The target is a DNA-binding MarR family transcriptional regulator from Actinomycetes.

Target sequence: MRQDEKPVSGPAPTGADPLVRLADAVLHVERKLRAYPLQDPAVAPLSPLECLVLLHIDANPGVAPSGLASGLSLTSSNASTALRGLIAKGQIERRPDPADRRAARLHLTEEAARSVGIVRGMYRDLLGSLDLPAEDVLTTVRTLQAIDTALSDPARS

Starting minibinder sequence: SKKVREAIEAVLDDTQMIEQYEKNYVNYTKYLKKNPGNEQAQKNLEITKMALKMYSEDREKFKKELIEAIEEALKEQ

The two are predicted to dock like this:
């Protein structure tokens, strides 16, 4: 399977470097997943950025707004914009931090938890329809998580 | 200046949200033409309209702040 990426003849095509091809592939897949229409009437109207934020809070209940911004590599403006919309739509609530009552902690509302479950089901159904080999999927997840972790390291900024 | 950059970023972020909610508005409107009695889709359309209004007003506020930031930066020259 991976040997089919090898040039057969002539000059190597654009993107023949496997690392550059990896970056290109991630960007193209992300755009297609982002463009995938959320037309299920049971799902609240969400932007792709808002979906990303909800999924992150679902995985990290109680995250502070600054932790959300850093964890997703968002500017403070991106994070504030998404949070305002999600709070106004009743998807996120801010709770006081028990250790510091002036700090806020972000939690999904019950409505948002249902919406996240539906969104995750839609991605499972979409990607499952492609009948990808399970070993390839698991390897891809591991590689992407390693990249995400490394790029989130403050020492690399 | 930092104030100018922050104001530009805010305007662009709101513009991106407005564009996304405009797509949602079209999608729910098309869905409701085919499914006129769907109460959840009607609620989602109303939420979409509210979000569009909110982000549009927000963007106008940041455009005014951008103009003020530019004027302030020019006075300091």
């Amino acid at each position: 399977m991976r040997q089919d990426e090898k040039p057969v003849s002539g000059p190597a095509p654009t993107g023949a470097d496997p690392l550059v091809r990896l970056a290109d592939a991630v960007l193209h897949v992300e755009r297609k997943l982002r463009a995938y229409p959320l037309q299920d009437p049971a799902v609240a109207p969400l932007s792709p950025l808002e979906c990303l934020v909800l999924l992150h809070i679902d995985a990290n209940p109680g995250v502070a707004p600054s932790g959300l911004a850093s964890g997703l590599s968002l500017t403070s403006s991106n994070a504030s914009t998404a949070l305002r919309g999600l709070i106004a739509k009743g998807q996120i609530e801010r709770r006081p931090d028990p250790a510091d009552r002036r700090a806020a902690r972000l939690h999904l509302t019950e409505e948002a938890a249902r919406s996240v479950g539906i969104v995750r089901g839609m991605y499972r159904d979409l990607l499952g329809s492609l009948d990808l080999p399970a070993e390839d999927v698991l390897t891809t997840v591991r590689t992407l998580q390693a990249i995400d972790t490394a790029l989130s390291d403050p020492a690399r900024s | 200046s930092k104030k100018v950059r922050e104001a530009i970023e805010a305007v662009l972020d709101d513009t991106q949200m407005i564009e996304q909610y405009e797509k949602n508005y079209v999608n729910y409107t098309k869905y409701l033409k085919k499914n006129p009695g769907n109460e959840q889709a009607q609620k989602n359309l109303e939420i979409t309209k509210m979000a569009l209004k909110m982000y549009s007003e927000d963007r106008e506020k940041f455009k005014k702040e951008l103009i003020e930031a530019i004027e302030e930066a020019l006075k300091e020259q």

All structures and outcomes described here are computed predictions, and none has been measured in a laboratory.

When p.Met17Asn is introduced into the binder's first helix, predicted affinity falls. The methionine rests against target Leu49, Thr81 and Ala82, whereas the asparagine variant cannot be placed reliably on the target. A short, polar amide probably covers this largely nonpolar patch poorly, and the starting sequence remains the working design.

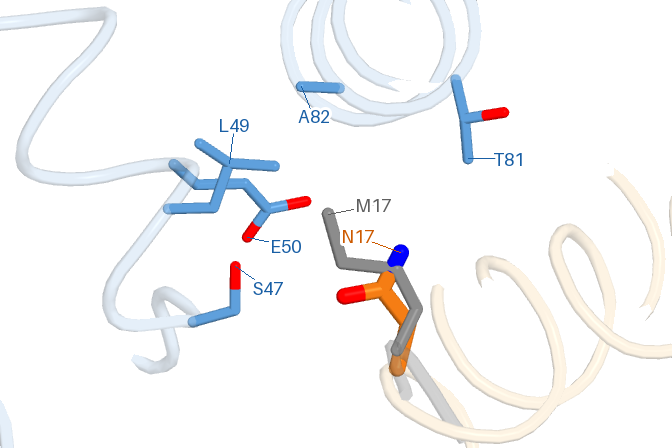
The p.Met17Asn site, with the old side chain in gray, the new in orange, and target residues including Leu49, Thr81 and Ala82 in blue. Throughout, dashed lines are the polar contacts of just the one model drawn; the text follows the consensus of the predictions, so the two can differ.

Compared with the working design, p.Asp13Phe is predicted to bind better. The aspartate, also in the first helix, hydrogen-bonds to target Ser77 and Asn78. Phenylalanine gives up those bonds, keeps the packing against target Asn78 and Thr81, and reaches Leu49. Elsewhere, binder Glu9 loses contact with target Thr75 and Ser77, binder Met50 meets target Lys89, and binder Asp58 gains a hydrogen bond to target Thr81. Burying nonpolar surface appears to outweigh the lost polar contacts, and the mutation is carried forward.

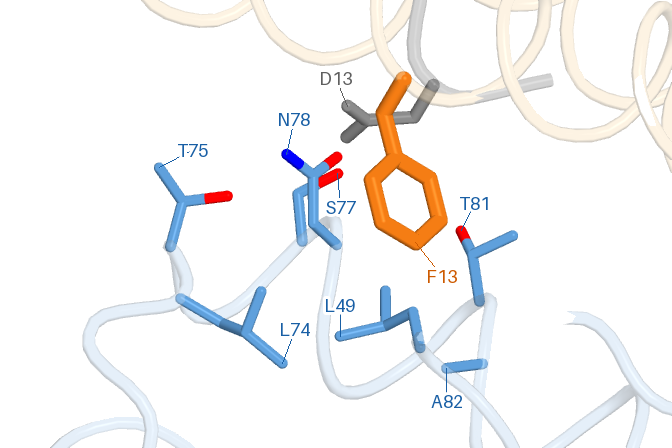
Mutation p.Asp13Phe beside target Leu49, Ser77, Asn78 and Thr81.

Were the binder to take on p.Tyr28Gln, its modelled binding would be about the same. The first-helix tyrosine lies against target Pro45, which glutamine only grazes, while binder Met17 gains contact with target Leu49. The ring seems dispensable, and the working design is unchanged.

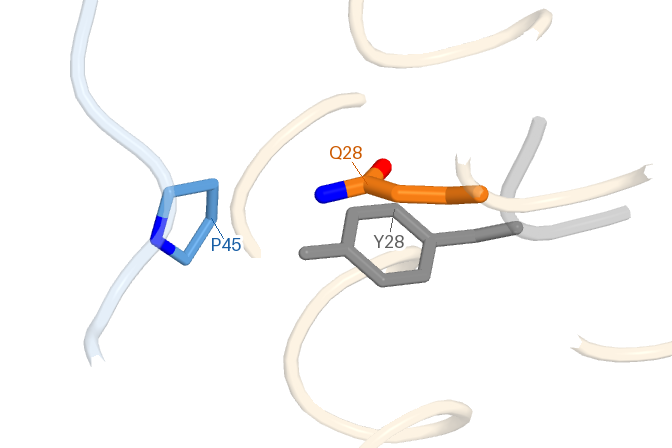
Mutation p.Tyr28Gln beside target Pro45.

With p.Thr48Phe in the second helix, computed affinity drops. Threonine makes only marginal contact with target Pro45, and the phenylalanine variant has no dependable bound arrangement. There may be too little room for a ring, although no contacts are available to confirm this. Threonine stays.

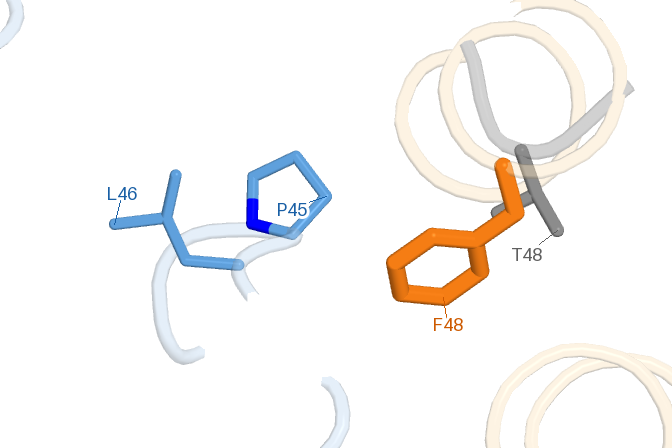
Mutation p.Thr48Phe near target Pro45 and Leu46.

Set against the working design, p.Ala51Met gives far better predicted binding. Alanine at this second-helix position has no consistent contact with the target, but methionine reaches target Gly85 and Lys89, while binder Met50 loses its contact with that lysine. The long, flexible side chain plausibly fills the space above the glycine and lies along the lysine's hydrocarbon stem. The mutation joins the working design.

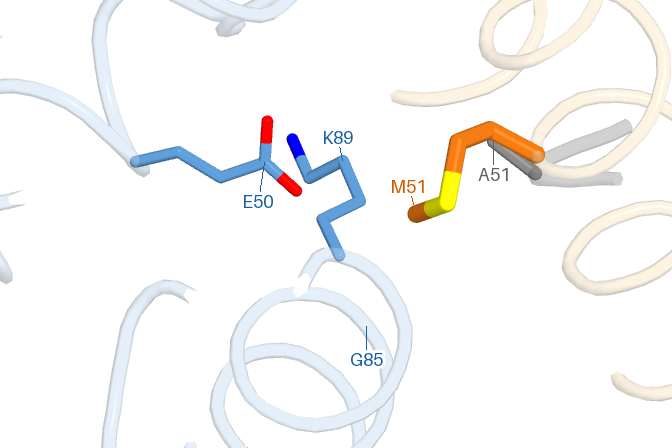
Mutation p.Ala51Met with target Glu50, Gly85 and Lys89.

If the binder were to carry p.Asn24Gln, little change in binding would be expected. The first-helix asparagine brushes target Pro45 and Leu46, and the longer glutamine forms a hydrogen bond to the Leu46 backbone. That bond may merely replace one to water, and the mutation is not kept.

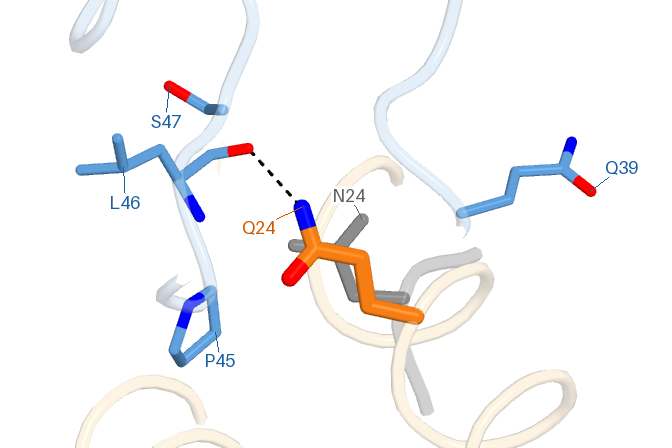
Mutation p.Asn24Gln near target Pro45 and Leu46.

When p.Thr48Tyr is placed in the binder, predicted affinity declines. Tyrosine packs against target Pro45, which threonine scarcely reaches, and binder Ala41 meets target Pro41. However, binder Tyr28 loses its contact with target Pro45, and binder Asn44 loses its hydrogen bond to the backbone of target Val43. Together with the phenylalanine result, this suggests that a ring here crowds its neighbours, and threonine is retained.

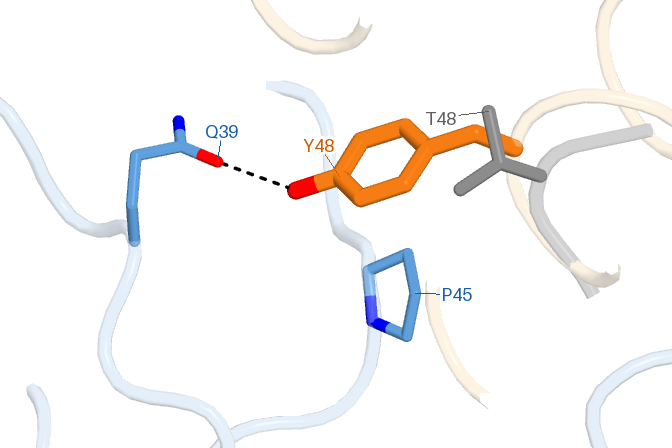
Mutation p.Thr48Tyr beside target Gln39 and Pro45.

Relative to the working design, p.Phe13Tyr is predicted to bind far worse. Both rings contact target Leu49, Asn78 and Thr81, so the contacts do not explain the loss. One possibility is that the added hydroxyl is buried without a hydrogen-bonding partner. Phenylalanine stays.

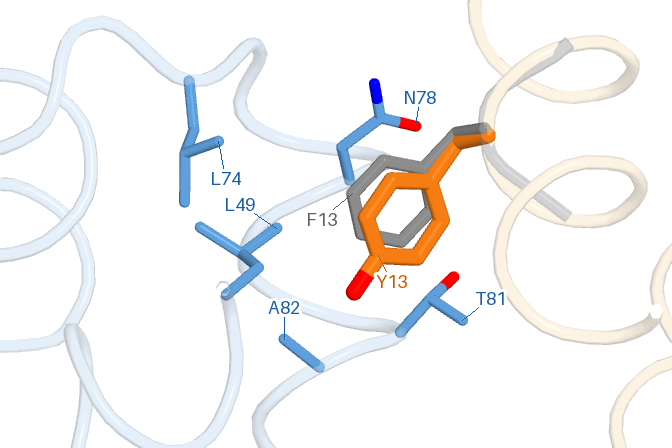
Mutation p.Phe13Tyr among target Leu49, Asn78 and Thr81.

Were p.Tyr28Phe adopted, modelled binding would be essentially unchanged. Either ring rests on target Pro45, which suggests that the hydroxyl contributes little here. The working design keeps tyrosine.

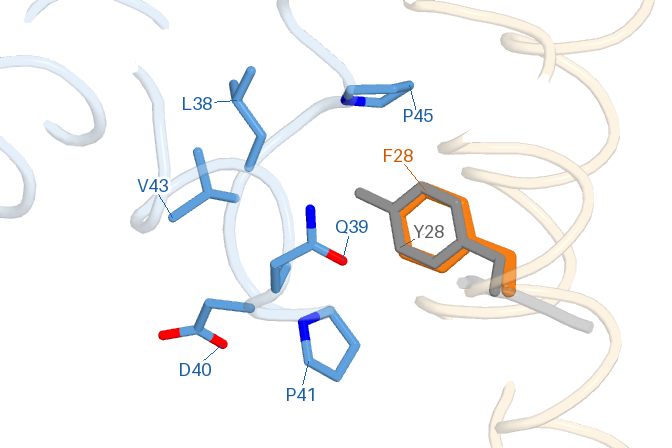
Mutation p.Tyr28Phe with target Pro41, Val43 and Pro45.

Introducing p.Tyr55Asn lowers predicted affinity sharply. In the working design, this second-helix tyrosine hydrogen-bonds to target Glu50 and leans on Thr81, while the asparagine variant yields no trustworthy complex. Asparagine is presumably too short to serve both roles, and it is discarded.

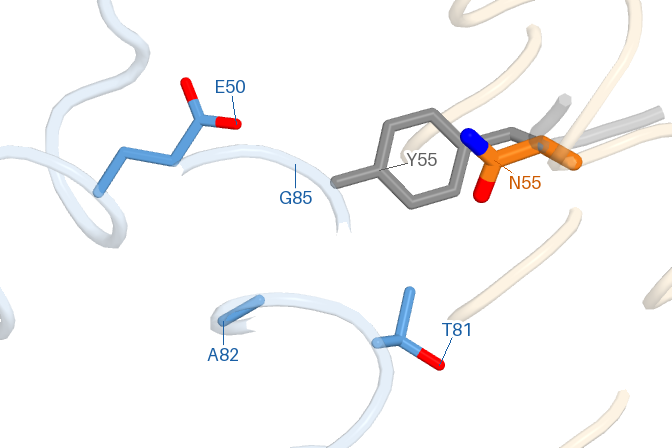
Mutation p.Tyr55Asn near target Glu50 and Thr81.

In comparison with the working design, p.Phe13Trp has weaker computed binding. Tryptophan keeps contact with target Leu49 and Asn78 but exchanges Thr81 for Leu74. Binder Glu9 also regains contact with target Thr75, and binder Gln20 hydrogen-bonds to target Ser47. Despite these additions, the larger ring apparently fits less well than phenylalanine, which is retained.

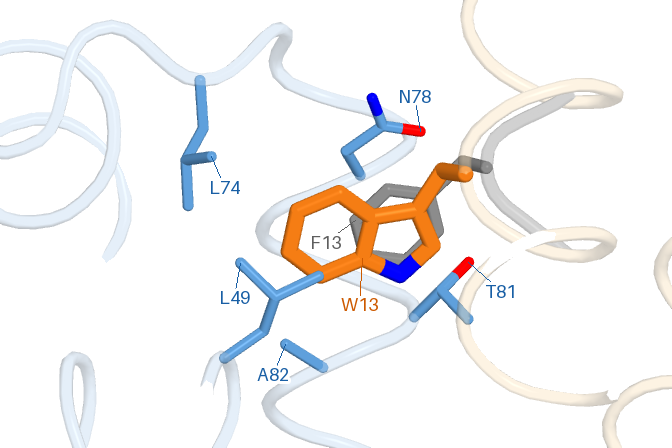
Mutation p.Phe13Trp among target Leu49, Leu74, Asn78 and Thr81.

Were the binder to acquire p.Gln20Asp, the predicted result would be improved binding. Both side chains reach from the first helix to target Ser47 and Pro48, and the change in contacts lies next door, where binder Tyr21 now meets target Leu46. Since Pro48 lies at the start of a target helix, a negative charge may suit that helix's partially positive end, though the contacts alone do not establish this. The aspartate is carried forward.

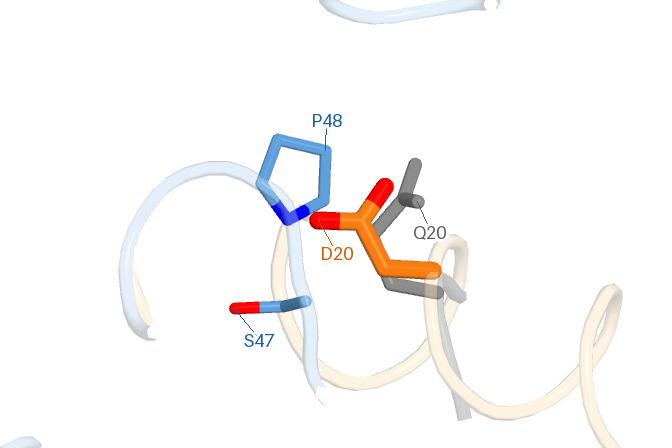
Mutation p.Gln20Asp beside target Ser47 and Pro48.

When the binder receives p.Tyr55Lys, modelled affinity falls. Lysine hydrogen-bonds to the backbone of target Thr81, but lacks the tyrosine's packing there and its bond to target Glu50. Binder Phe13 gains contact with target Ala82, while binder Met17, Tyr21 and Met54 lose contact with target Ser47, Leu46 and Gly85, respectively. A flexible chain seems a poor substitute for a rigid ring with a polar tip, and tyrosine stays.

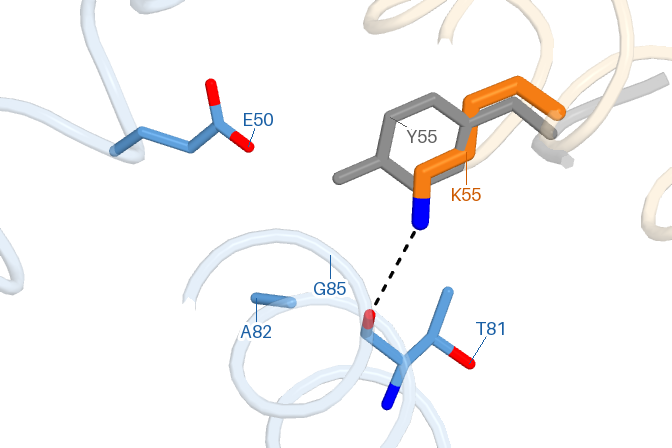
Mutation p.Tyr55Lys with target Glu50, Thr81 and Gly85.

Judged against the working design, p.Met50Leu is equivalent in predicted binding. The second-helix methionine only skims target Ala88 and Lys89, and leucine makes no lasting contact. The position appears peripheral and is left as it is.

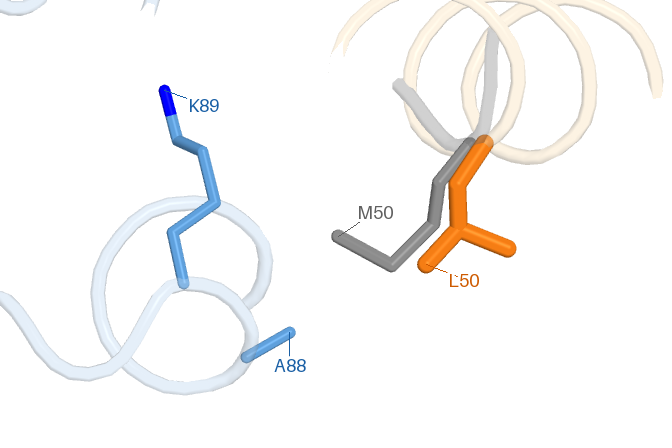
Mutation p.Met50Leu near target Ala88 and Lys89.

If p.Asn24Gln were added now that the binder carries Asp20, expected binding would again hold level. Glutamine turns the asparagine's glancing contacts into packing against target Pro45 and a hydrogen bond to the Leu46 backbone. The cost of ordering a longer side chain may offset these gains, and asparagine remains.

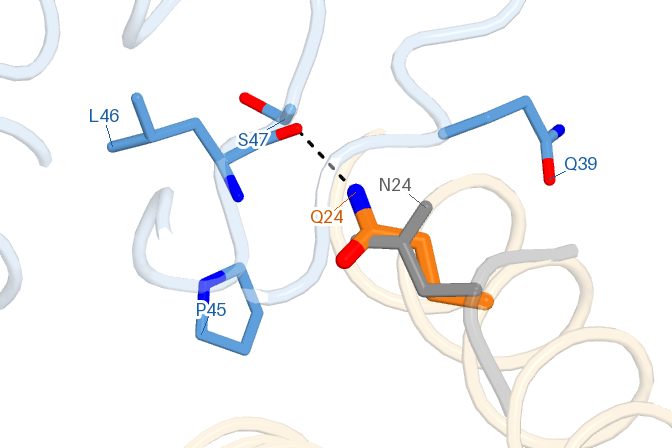
Mutation p.Asn24Gln with target Gln39, Pro45, Leu46 and Ser47.

With p.Tyr28Thr in place, predicted affinity holds. In the current working design, tyrosine contacts target Pro41 and Pro45 and hydrogen-bonds to the Val43 backbone, whereas threonine has no stable contact. As with glutamine and phenylalanine, the implication is that the tyrosine contributes less than its contacts suggest. The mutation is not adopted.

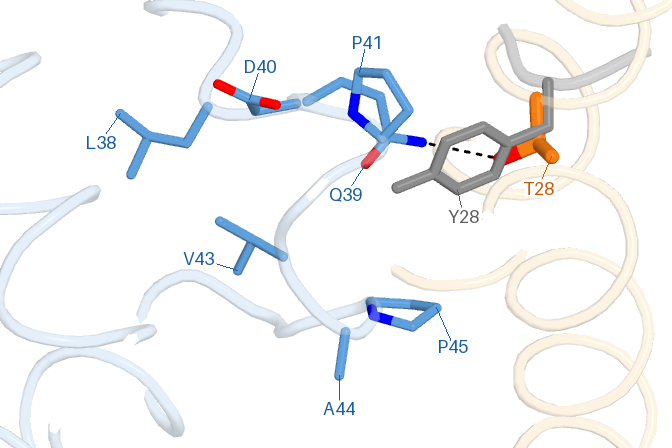
Mutation p.Tyr28Thr beside target Pro41, Val43 and Pro45.

Next to the working design, p.Phe62Asp gives similar computed binding. The second-helix phenylalanine lies at the fringe of target Ser77 and Thr81, and aspartate does not engage the target consistently. Tolerance of so large a chemical change suggests that the position is outside the main interface. Phenylalanine is kept.

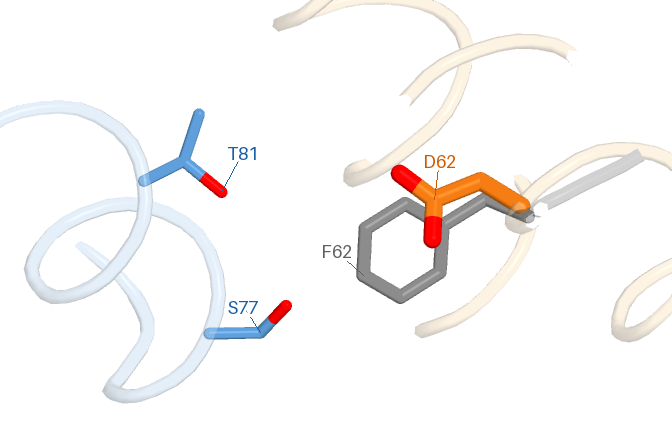
Mutation p.Phe62Asp near target Ser77 and Thr81.

Were the binder given p.Asn24Phe, no clear change in binding would be predicted. Where asparagine hardly reaches the target, the ring lies against target Leu38, Pro45, Leu46 and Ser47. Binder Asp20, however, loses contact with target Pro48, as does binder Tyr21 with target Leu46. The gains and losses may cancel, and the working design stands.

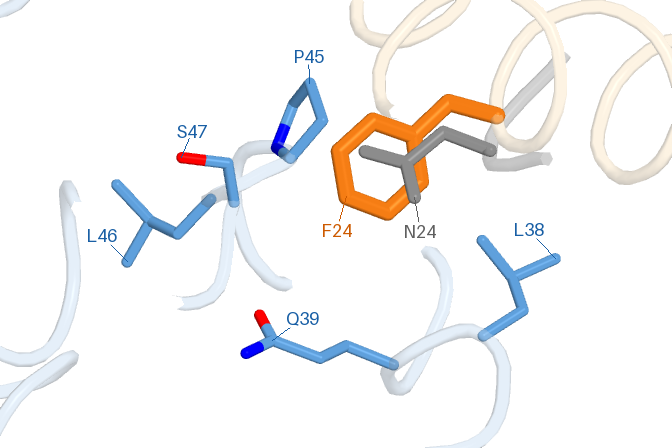
Mutation p.Asn24Phe among target Leu38, Pro45, Leu46 and Ser47.

When p.Asp20Lys is put into the binder, predicted affinity falls steeply. Aspartate sits against target Ser47 and Pro48, while the lysine variant finds no reliable placement. The ordering of aspartate above glutamine, with lysine far below aspartate, is consistent with a site that prefers negative charge, although side-chain length may also matter. Aspartate stays.

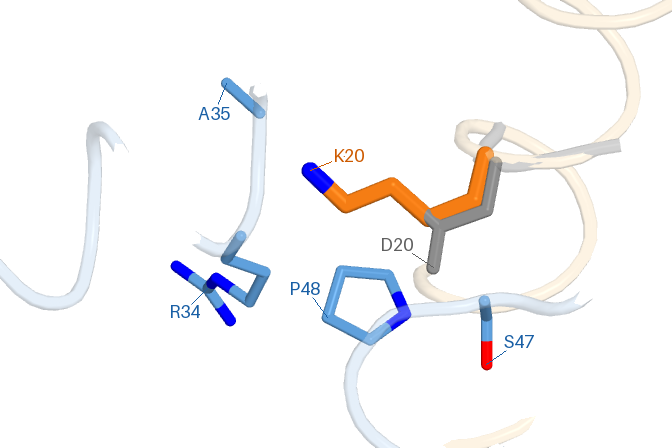
Mutation p.Asp20Lys with target Arg34, Ala35, Ser47 and Pro48.

The best design overall is p.Asp13Phe + p.Gln20Asp + p.Ala51Met. It is predicted to bind far better than the starting design, and its interface is modelled with confidence.

Final sequence: SKKVREAIEAVLFDTQMIEDYEKNYVNYTKYLKKNPGNEQAQKNLEITKMMLKMYSEDREKFKKELIEAIEEALKEQ

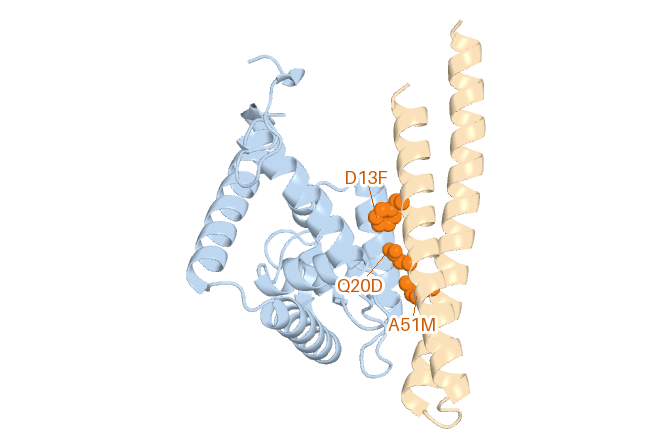
The final complex, with the target in pale blue, the binder in pale orange, and side chains that differ from the start as orange spheres.

The predictions favor a binder that lays nonpolar side chains on the target's helices and places polar groups selectively around them. Binder position 13 does best with phenylalanine against target Leu49, Asn78 and Thr81. Methionine is preferred to asparagine at binder position 17, which ends up against target Ser47 and Glu50, and to alanine at position 51, where it reaches target Gly85 and Lys89. Binder position 55 favors tyrosine, spanning target Glu50 and Thr81, and position 20 favors a short, acidic side chain beside target Ser47 and Pro48. The modelled interface also includes hydrogen bonds from binder Tyr21 to target Glu50 and Lys89, bonds from binder Asn44 to the backbone of target Pro41 and Val43, and a salt bridge from binder Asp58 to target Arg84, although no trial mutates these binder residues.

Binder positions 24, 28, 50 and 62 tolerate the substitutions tried, so gaining or losing a contact is not in itself a guide to predicted affinity. The substitutions that the predictions disfavor in the binder are aromatic rings at position 48, tyrosine or tryptophan in place of Phe13, asparagine at 17 or 55, and lysine at 20 or 55.